The target is the catalytic subunit of a metazoan molybdopterin synthase.

Target sequence: MFKTYLNEFMLTLTKEKLDVETALKFVVLPTTGGTSIFVGTTRNNFQNRNVVTLFYEAYEPMAKSEMLKISLEAQKKFNVARICIMHRLGEVPIAESSIIIACSSEHRSNAINAVEFLINELKSKVPIWKKEIYAEGDFTWKENPEVFWKC

Starting minibinder sequence: QKKKKRKERKIKRIYIKLMEELVKFFKEFLKANGIDDEDEIKAIERMIENLDESNESAKRAERFAEAFVEHVLPEIIEILKNQ

Computed backbone of the complex, before any changes:
């Protein structure tokens, strides 16, 4: 399990179940009026196949450094107060969360834009990818496609 | 469509090859400097293998290769500075 704390960032790679309330409690401050949270969860189907679970792997040294870099960039670009990025590694069952991204700011638009920015940057720069495990035990490596994040 | 897909795979393979050559250099560089970081090298090799075997686009491979170079190069420079 990897956690990185700076005063304003909680960046986590973990095999443990993610908790959205933890992210919310971390990012909310008396001075923040807007919070935006994205939660990615495992769906039970993909391309007409029954997905049983997702399995996530990462190159953790690079993932850690890239998560920090994109968080610093988001903070500067959008003037957000705090950022939480949690990504689960290993097996993520149906309906459980694989990723939580939370940002807080004085004004809601900054938080919303920062979360969108972080989703896009995480997909393009952070070396985390998934296997889809189906009912018969098959799996296929897939990145989160850019179309999925833009939808 | 078949022709476009082959061009995409060729471009993707170029970025994969770049990362493969960089990791070979990094591995030899670490060894030459008395650093045994076998776990990191294995993790890097697994990352490259996963990207190569995936249906990832050439654009995704390009972004990974760029970020990978940005990750490895400072480590090399830091080791040289501490010689």
């Amino acid at each position: 399990m990897f956690k990185t704390y700076l005063n304003e960032f909680m960046l986590t790679l973990t095999k443990e179940k993610l908790d959205v309330e933890t992210a919310l409690k971390f990012v909310v401050l008396p001075t923040t009026g807007g919070t935006s949270i994205f939660v990615g969860t495992t769906r039970n189907n993909f391309q007409n196949r029954n997905v049983v679970t997702l399995f996530y792997e990462a190159y953790e040294p690079m993932a850690k450094s890239e998560m920090l870099k994109i968080s610093l960039e988001a903070q500067k670009k959008f003037n957000v107060a705090r950022i939480c990025i949690m990504h689960r590694l290993g097996e993520v069952p149906i309906a459980e969360s694989s990723i939580i991204i939370a940002c807080s700011s004085e004004h809601r638009s900054n938080a919303i834009n920062a979360v969108e920015f972080l989703i896009n940057e995480l997909k393009s720069k952070v070396p985390i990818w998934k296997k889809e495990i189906y009912a018969e035990g098959d799996f296929t490596w897939k990145e989160n496609p850019e179309v999925f994040w833009k939808c | 469509q078949k022709k476009k897909k082959r061009k995409e795979r060729k471009i993707k393979r170029i970025y994969i090859k770049l990362m493969e050559e960089l990791v070979k250099f990094f591995k030899e560089f670490l060894k030459a400097n008395g650093i045994d970081d076998e776990d990191e090298i294995k993790a890097i090799e697994r990352m490259i293998e996963n990207l190569d075997e995936s249906n990832e686009s050439a654009k995704r491979a390009e972004r990974f290769a760029e970020a990978f170079v940005e990750h490895v190069l400072p480590e090399i420079i830091e080791i040289l500075k501490n010689q």

All structures and binding outcomes described here are computed predictions, not measurements.

The first candidate, Glu40→Ser, ranks lower than the starting design. Glu40, in the binder's second helix, lies against target Tyr59 and hydrogen-bonds to it. Serine is probably too short to do the same, although the altered binder cannot be placed reliably enough to tell.

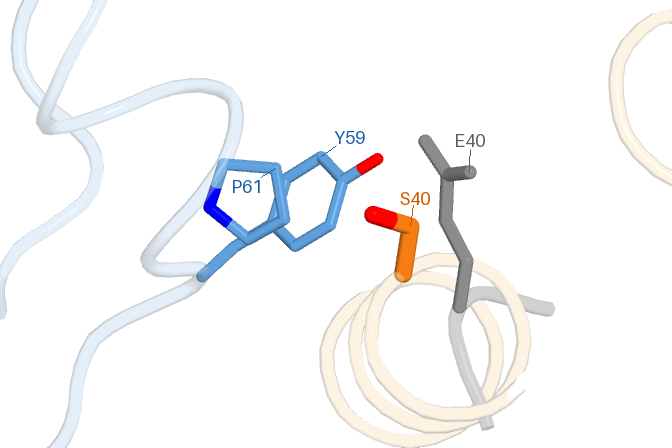
Glu40→Ser overlaid on the earlier pose, with the old side chain gray, the new one orange, and target Tyr59 and Pro61 blue. Here and below, any dashes link polar atoms that lie close in one sampled model; the text follows the consensus of the predictions, so the two can differ.

With Glu40→Tyr + Met47→Leu + Phe64→Asp, predicted affinity is lower and the pose is uncertain. Binder Met47 originally touches target Tyr59, Met62, Pro127 and Trp129, while Phe64, in the third helix, rests on that same proline. A charged aspartate is plausibly costly on so nonpolar a surface, but any of the substitutions could be responsible.

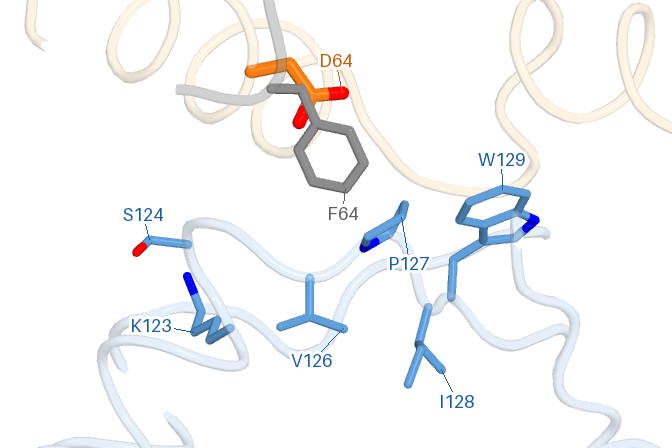
Phe64→Asp overlaid on the earlier pose, near target Val126, Pro127 and Trp129.

Arg63→Thr leaves the ranking about the same and is not kept. This third-helix arginine only grazes target Ser124, and threonine leans on target Lys125 instead, apparently an even trade.

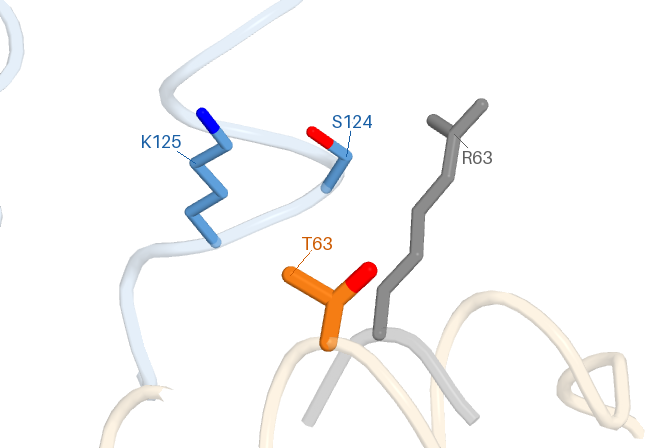
Arg63→Thr beside target Ser124 and Lys125.

Arg63→Lys is predicted to weaken binding and gives no dependable pose. Lysine preserves the charge that threonine removes without penalty, so loss of charge is not the cause. The arginine's faint contact with target Ser124 does not explain the result.

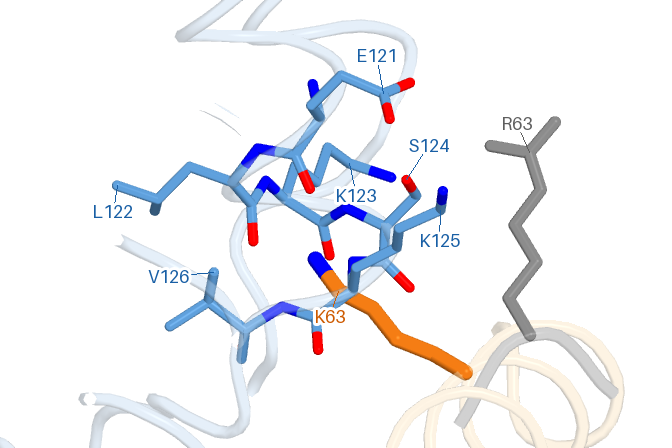
Arg63→Lys overlaid on the earlier pose, near target Glu121, Ser124 and Lys125.

Lys7→Glu + Asn50→Leu + Phe64→Leu ranks higher and becomes the working design. Where Asn50 in the second helix meets only target Trp129, leucine also reaches Glu57 and Trp141. Leu64 keeps the contact with target Pro127 and adds Lys125. Elsewhere, binder Arg60 gains a hydrogen bond to the backbone of target Val126, and binder His71 to target Ser65. Position 7, in the first helix, has no lasting contact either way. Better nonpolar packing by the leucines is a likely explanation, though neither is tested alone.

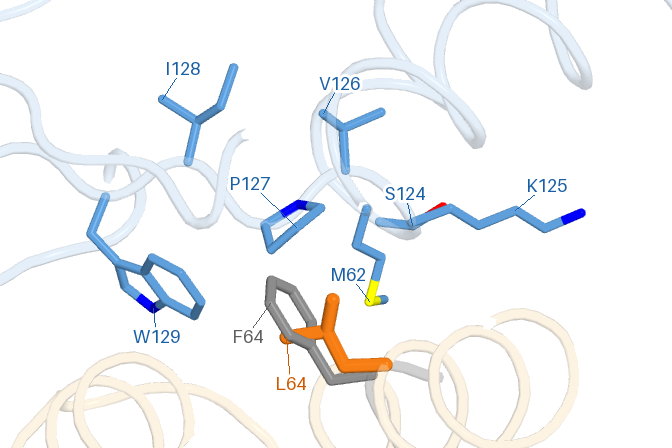
Phe64→Leu among target Met62, Lys125, Pro127 and Trp129.

Predicted affinity is much lower for Arg46→Thr + Arg63→Met. In the working design, Arg46 on the second helix forms a salt bridge with target Glu57, and Arg63 now pairs with target Glu121 and hydrogen-bonds to Ser124. Neutral replacements cannot form salt bridges, which may be why no reliable complex emerges.

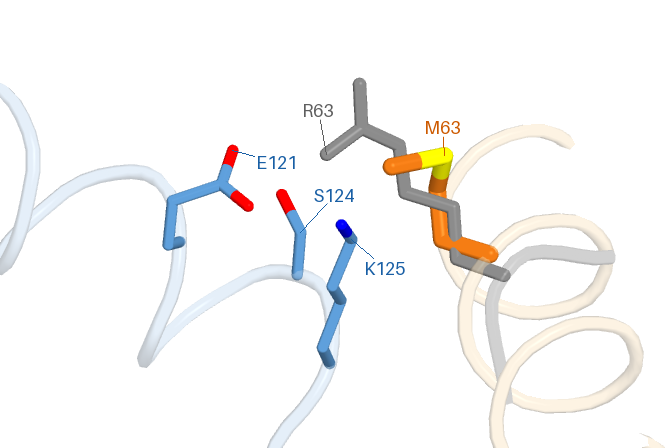
Arg63→Met with target Glu121, Ser124 and Lys125.

Glu40→Leu + Glu53→Tyr + Ser54→Leu ranks far lower, with its placement unresolved. Leucine cannot supply the hydrogen bond from Glu40 to target Tyr59. Binder Glu53 and Ser54, where the second helix gives way to a loop, only brush target Trp141 and, for the serine, Trp129. Larger side chains may not fit there.

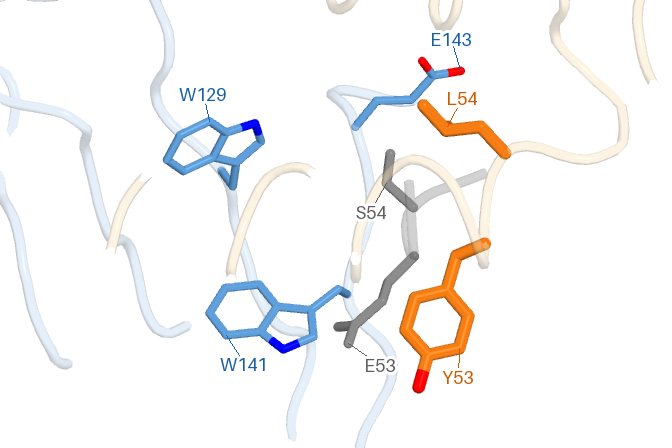
Glu53→Tyr and Ser54→Leu near target Trp129, Trp141 and Glu143.

Pro74→Glu is predicted to strengthen binding and joins the working design. Proline makes no persistent contact, whereas glutamate forms a salt bridge with target Lys69. Removing a proline may also steady the third helix. Other contacts adjust: binder Leu64 gains target Trp129, for example, while binder Met47 loses target Met62.

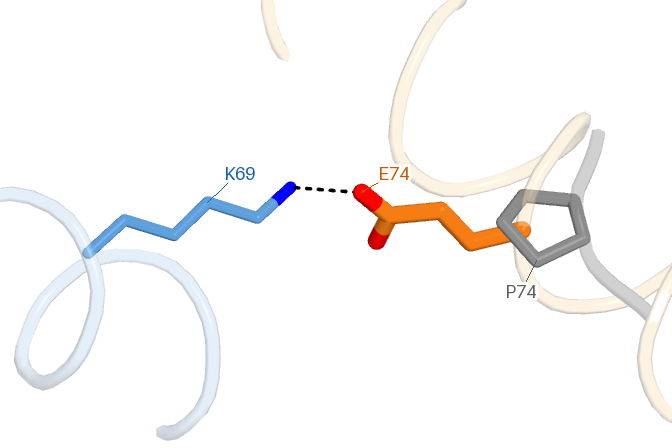
Pro74→Glu with target Lys69.

Glu56→Thr has little effect on predicted affinity and is set aside. The loop glutamate hydrogen-bonds to target Trp129 and touches Cys151, while threonine merely skims the tryptophan. These loop contacts therefore seem to contribute little.

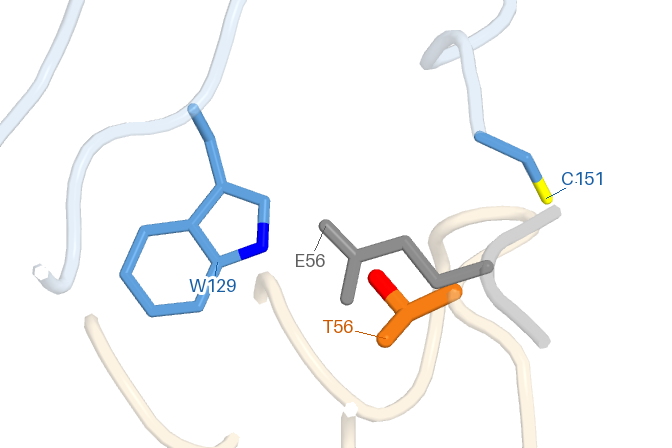
Glu56→Thr near target Trp129 and Cys151.

The candidate Ala43→Gly + Met47→Ala + Asn55→Asp ranks lower. In the second helix, Gly43 nearly loses touch with target Tyr59, and Ala47 retains target Tyr59 and Trp129 but no longer reaches Pro127. Asp55, in the loop, gains a backbone-to-backbone hydrogen bond with target Trp141. Thinner packing, perhaps with a helix loosened by glycine, appears to outweigh that bond.

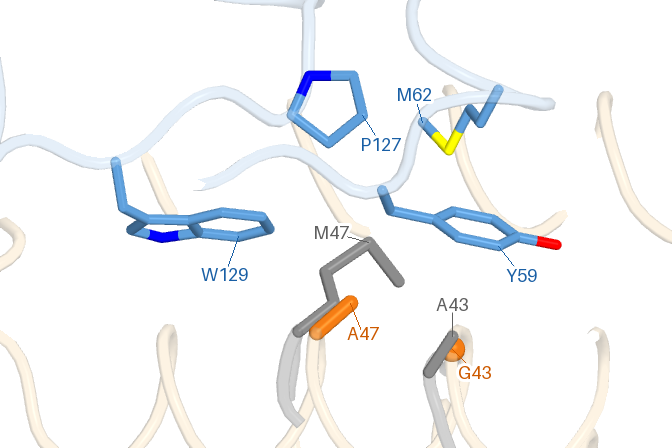
Met47→Ala and Ala43→Gly with target Tyr59, Met62, Pro127 and Trp129.

Phe68→Tyr is predicted to weaken binding greatly. Either ring sits against target Met62 from the third helix. Elsewhere, binder Leu50 loses target Glu57, and binder Arg46 comes near the like charge of target Lys131. These changes hardly explain so large an effect, but the added hydroxyl may be costly to bury in a nonpolar spot.

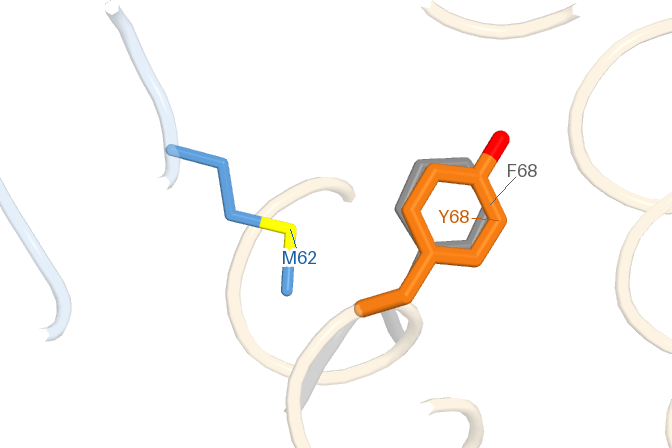
Phe68→Tyr beside target Met62.

With Ile44→Met + Leu51→Phe, predicted affinity is higher, and both second-helix substitutions are carried forward. Their own contacts are unchanged: position 44 lies against target Tyr59, and position 51 just reaches target Trp129. However, binder Phe68 and His71 gain packing against that tyrosine, and binder Glu70 is no longer close to the like charge of target Glu66. The pair may let the helices settle more snugly around the tyrosine ring.

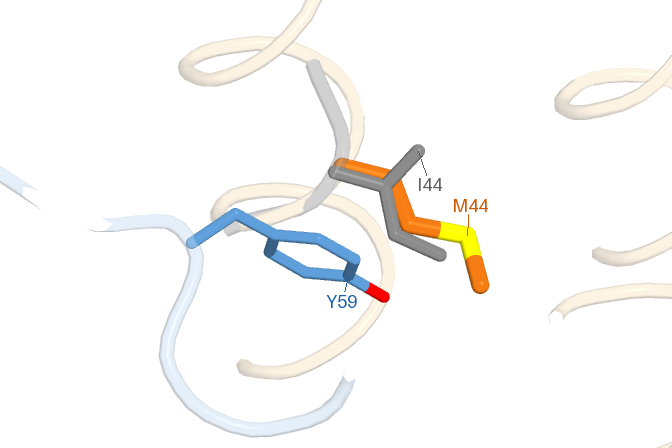
Ile44→Met beside target Tyr59, with the earlier binder overlaid on the new pose.

Ala67→Ile ranks about level with the working design, so alanine stays. From the third helix, isoleucine turns glancing contacts with target Met62, Glu66 and Lys125 into full ones, and binder Met47 regains target Met62. More contact does not by itself raise predicted affinity.

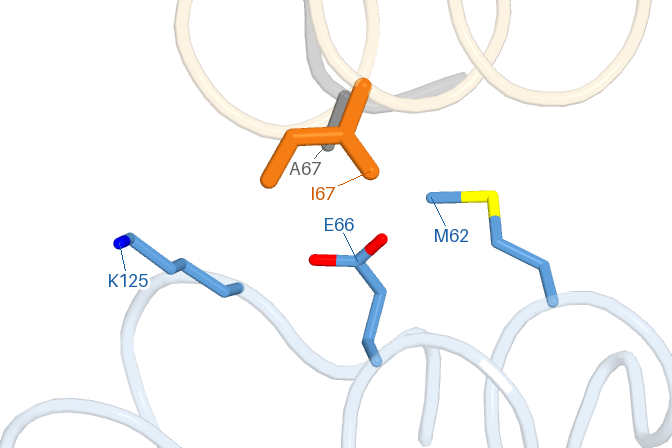
Ala67→Ile among target Met62, Glu66 and Lys125.

Leu64→Pro ranks far lower and yields no trustworthy pose. The leucine covers target Pro127 and Trp129. Proline has less reach and lacks the backbone amide hydrogen that a helix uses, so it probably both removes packing and distorts the third helix.

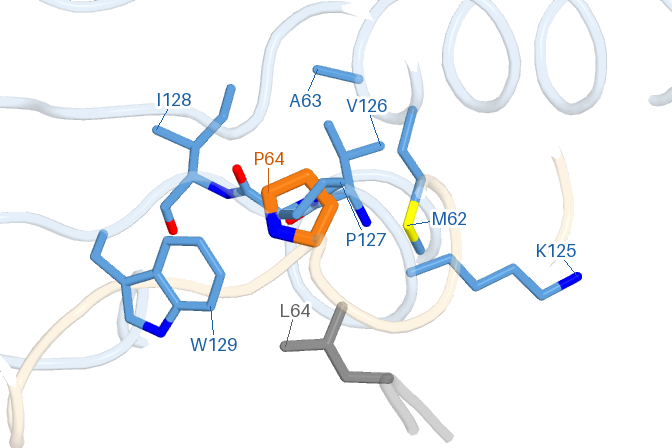
Leu64→Pro overlaid on the earlier pose, near target Met62, Pro127 and Trp129.

For Glu56→Ala + Ser57→Ala + Ala67→Glu, predicted affinity is much lower. The binder's loop loses its contacts with target Glu143, including a backbone hydrogen bond from Ser57, and Ala56 meets target Trp149 instead. Glu67 lies against target Met62 and forms a salt bridge with Lys69, but also approaches the negative Glu66. The whole binder shifts, moving its Ala43 from target Tyr59 to Trp129 and breaking the bond between its Arg63 and target Ser124. The new salt bridge apparently cannot pay for this rearrangement.

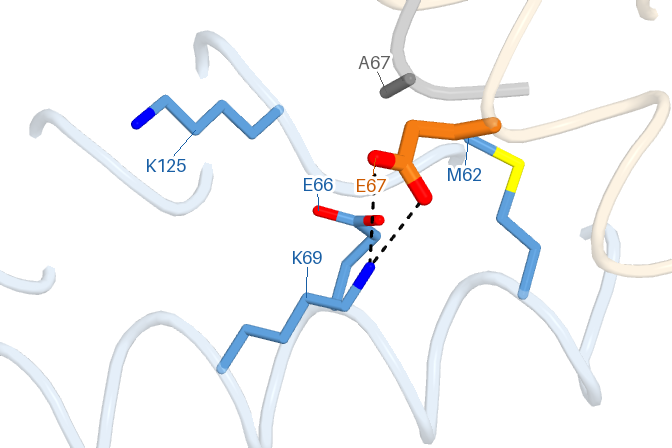
Ala67→Glu with target Met62, Glu66, Lys69 and Lys125.

Glu8→Arg + Phe68→Lys + Glu70→Gln is predicted to weaken binding sharply, leaving the pose in doubt. In the working design, Glu8 on the first helix makes no regular contact and Glu70 only skirts target Lys69, whereas Phe68 nestles against target Tyr59 and Met62. Replacing that ring with a charge is the likeliest cause, consistent with the poor showing of tyrosine there.

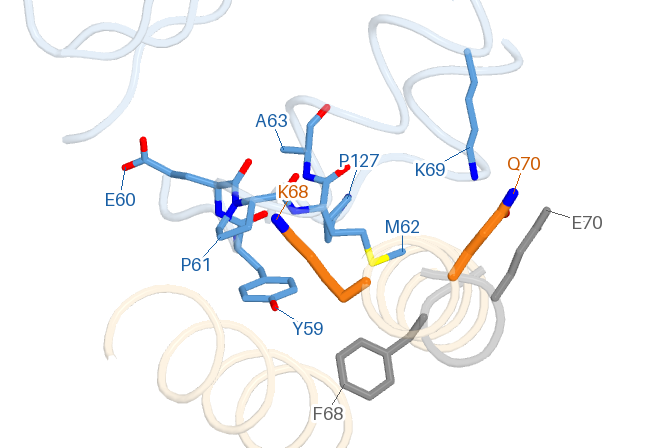
Phe68→Lys and Glu70→Gln overlaid on the earlier pose, near target Tyr59, Met62 and Lys69.

Ala67→Gly ranks higher and enters the working design. Of alanine's light contacts, glycine keeps only that with target Met62. Meanwhile, binder Glu56 gains a hydrogen bond to target Trp129 and binder Arg60 settles against target Ser124, although binder Glu70 again nears target Glu66. Glycine may allow a small adjustment of the helix, but since isoleucine is tolerated, simple crowding does not explain the gain.

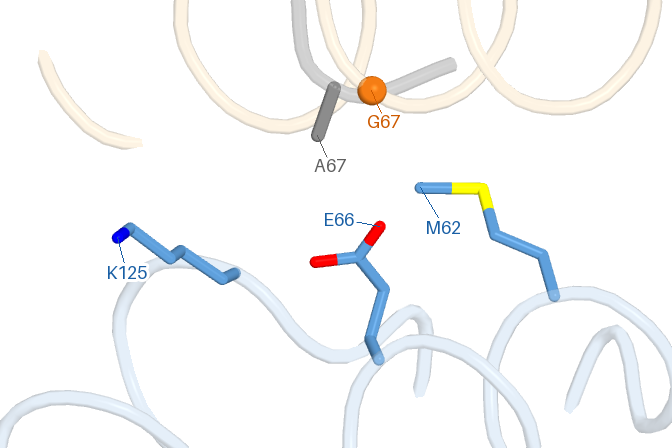
Ala67→Gly near target Met62, Glu66 and Lys125.

Met44→Leu lowers predicted affinity, so methionine stays. Both side chains touch target Tyr59, and the contacts do not distinguish them. An unbranched, flexible methionine may fit the ring better than leucine or the original isoleucine.

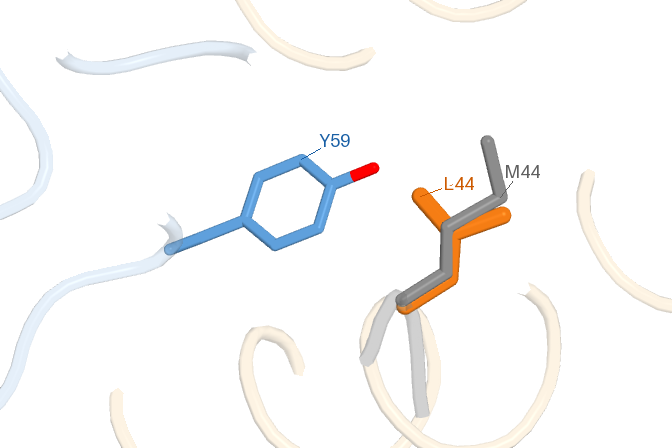
Met44→Leu beside target Tyr59.

The best design carries Lys7→Glu + Ile44→Met + Asn50→Leu + Leu51→Phe + Phe64→Leu + Ala67→Gly + Pro74→Glu. It ranks far higher than the starting design, and its interface is predicted with confidence.

Final sequence: QKKKKREERKIKRIYIKLMEELVKFFKEFLKANGIDDEDEIKAMERMIELFDESNESAKRAERLAEGFVEHVLEEIIEILKNQ

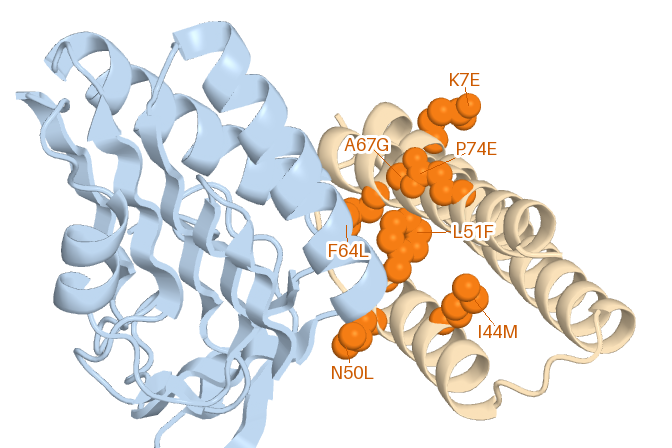
The final complex, with the target pale blue, the binder pale orange, and side chains that differ from the start as orange spheres.

The predictions favor a binder whose second and third helices cover target Tyr59, Met62, Pro127, Trp129 and Trp141 with mostly nonpolar side chains. On the binder, this means alanine at 43, methionines at 44 and 47, leucines at 50 and 64, and phenylalanine at 68. Glycine is preferred at 67, where added bulk brings no gain. The choices at 43, 47, 50 and 51 rest only on combined substitutions.

Around this core, the predictions favor matched polar partners. Binder Glu40 and His71 hydrogen-bond to target Tyr59, binder Arg46 pairs with target Glu57, and binder Glu74 with target Lys69. Binder Arg60, never varied, bonds to the target backbone at Lys123, Val126 and Ile128. The binder changes to avoid are serine at 40, leucine at 44, lysine at 63, proline at 64 and tyrosine at 68, and, less certainly, trimming the side chains at 43 and 47 or placing a charge at 64, 67 or 68.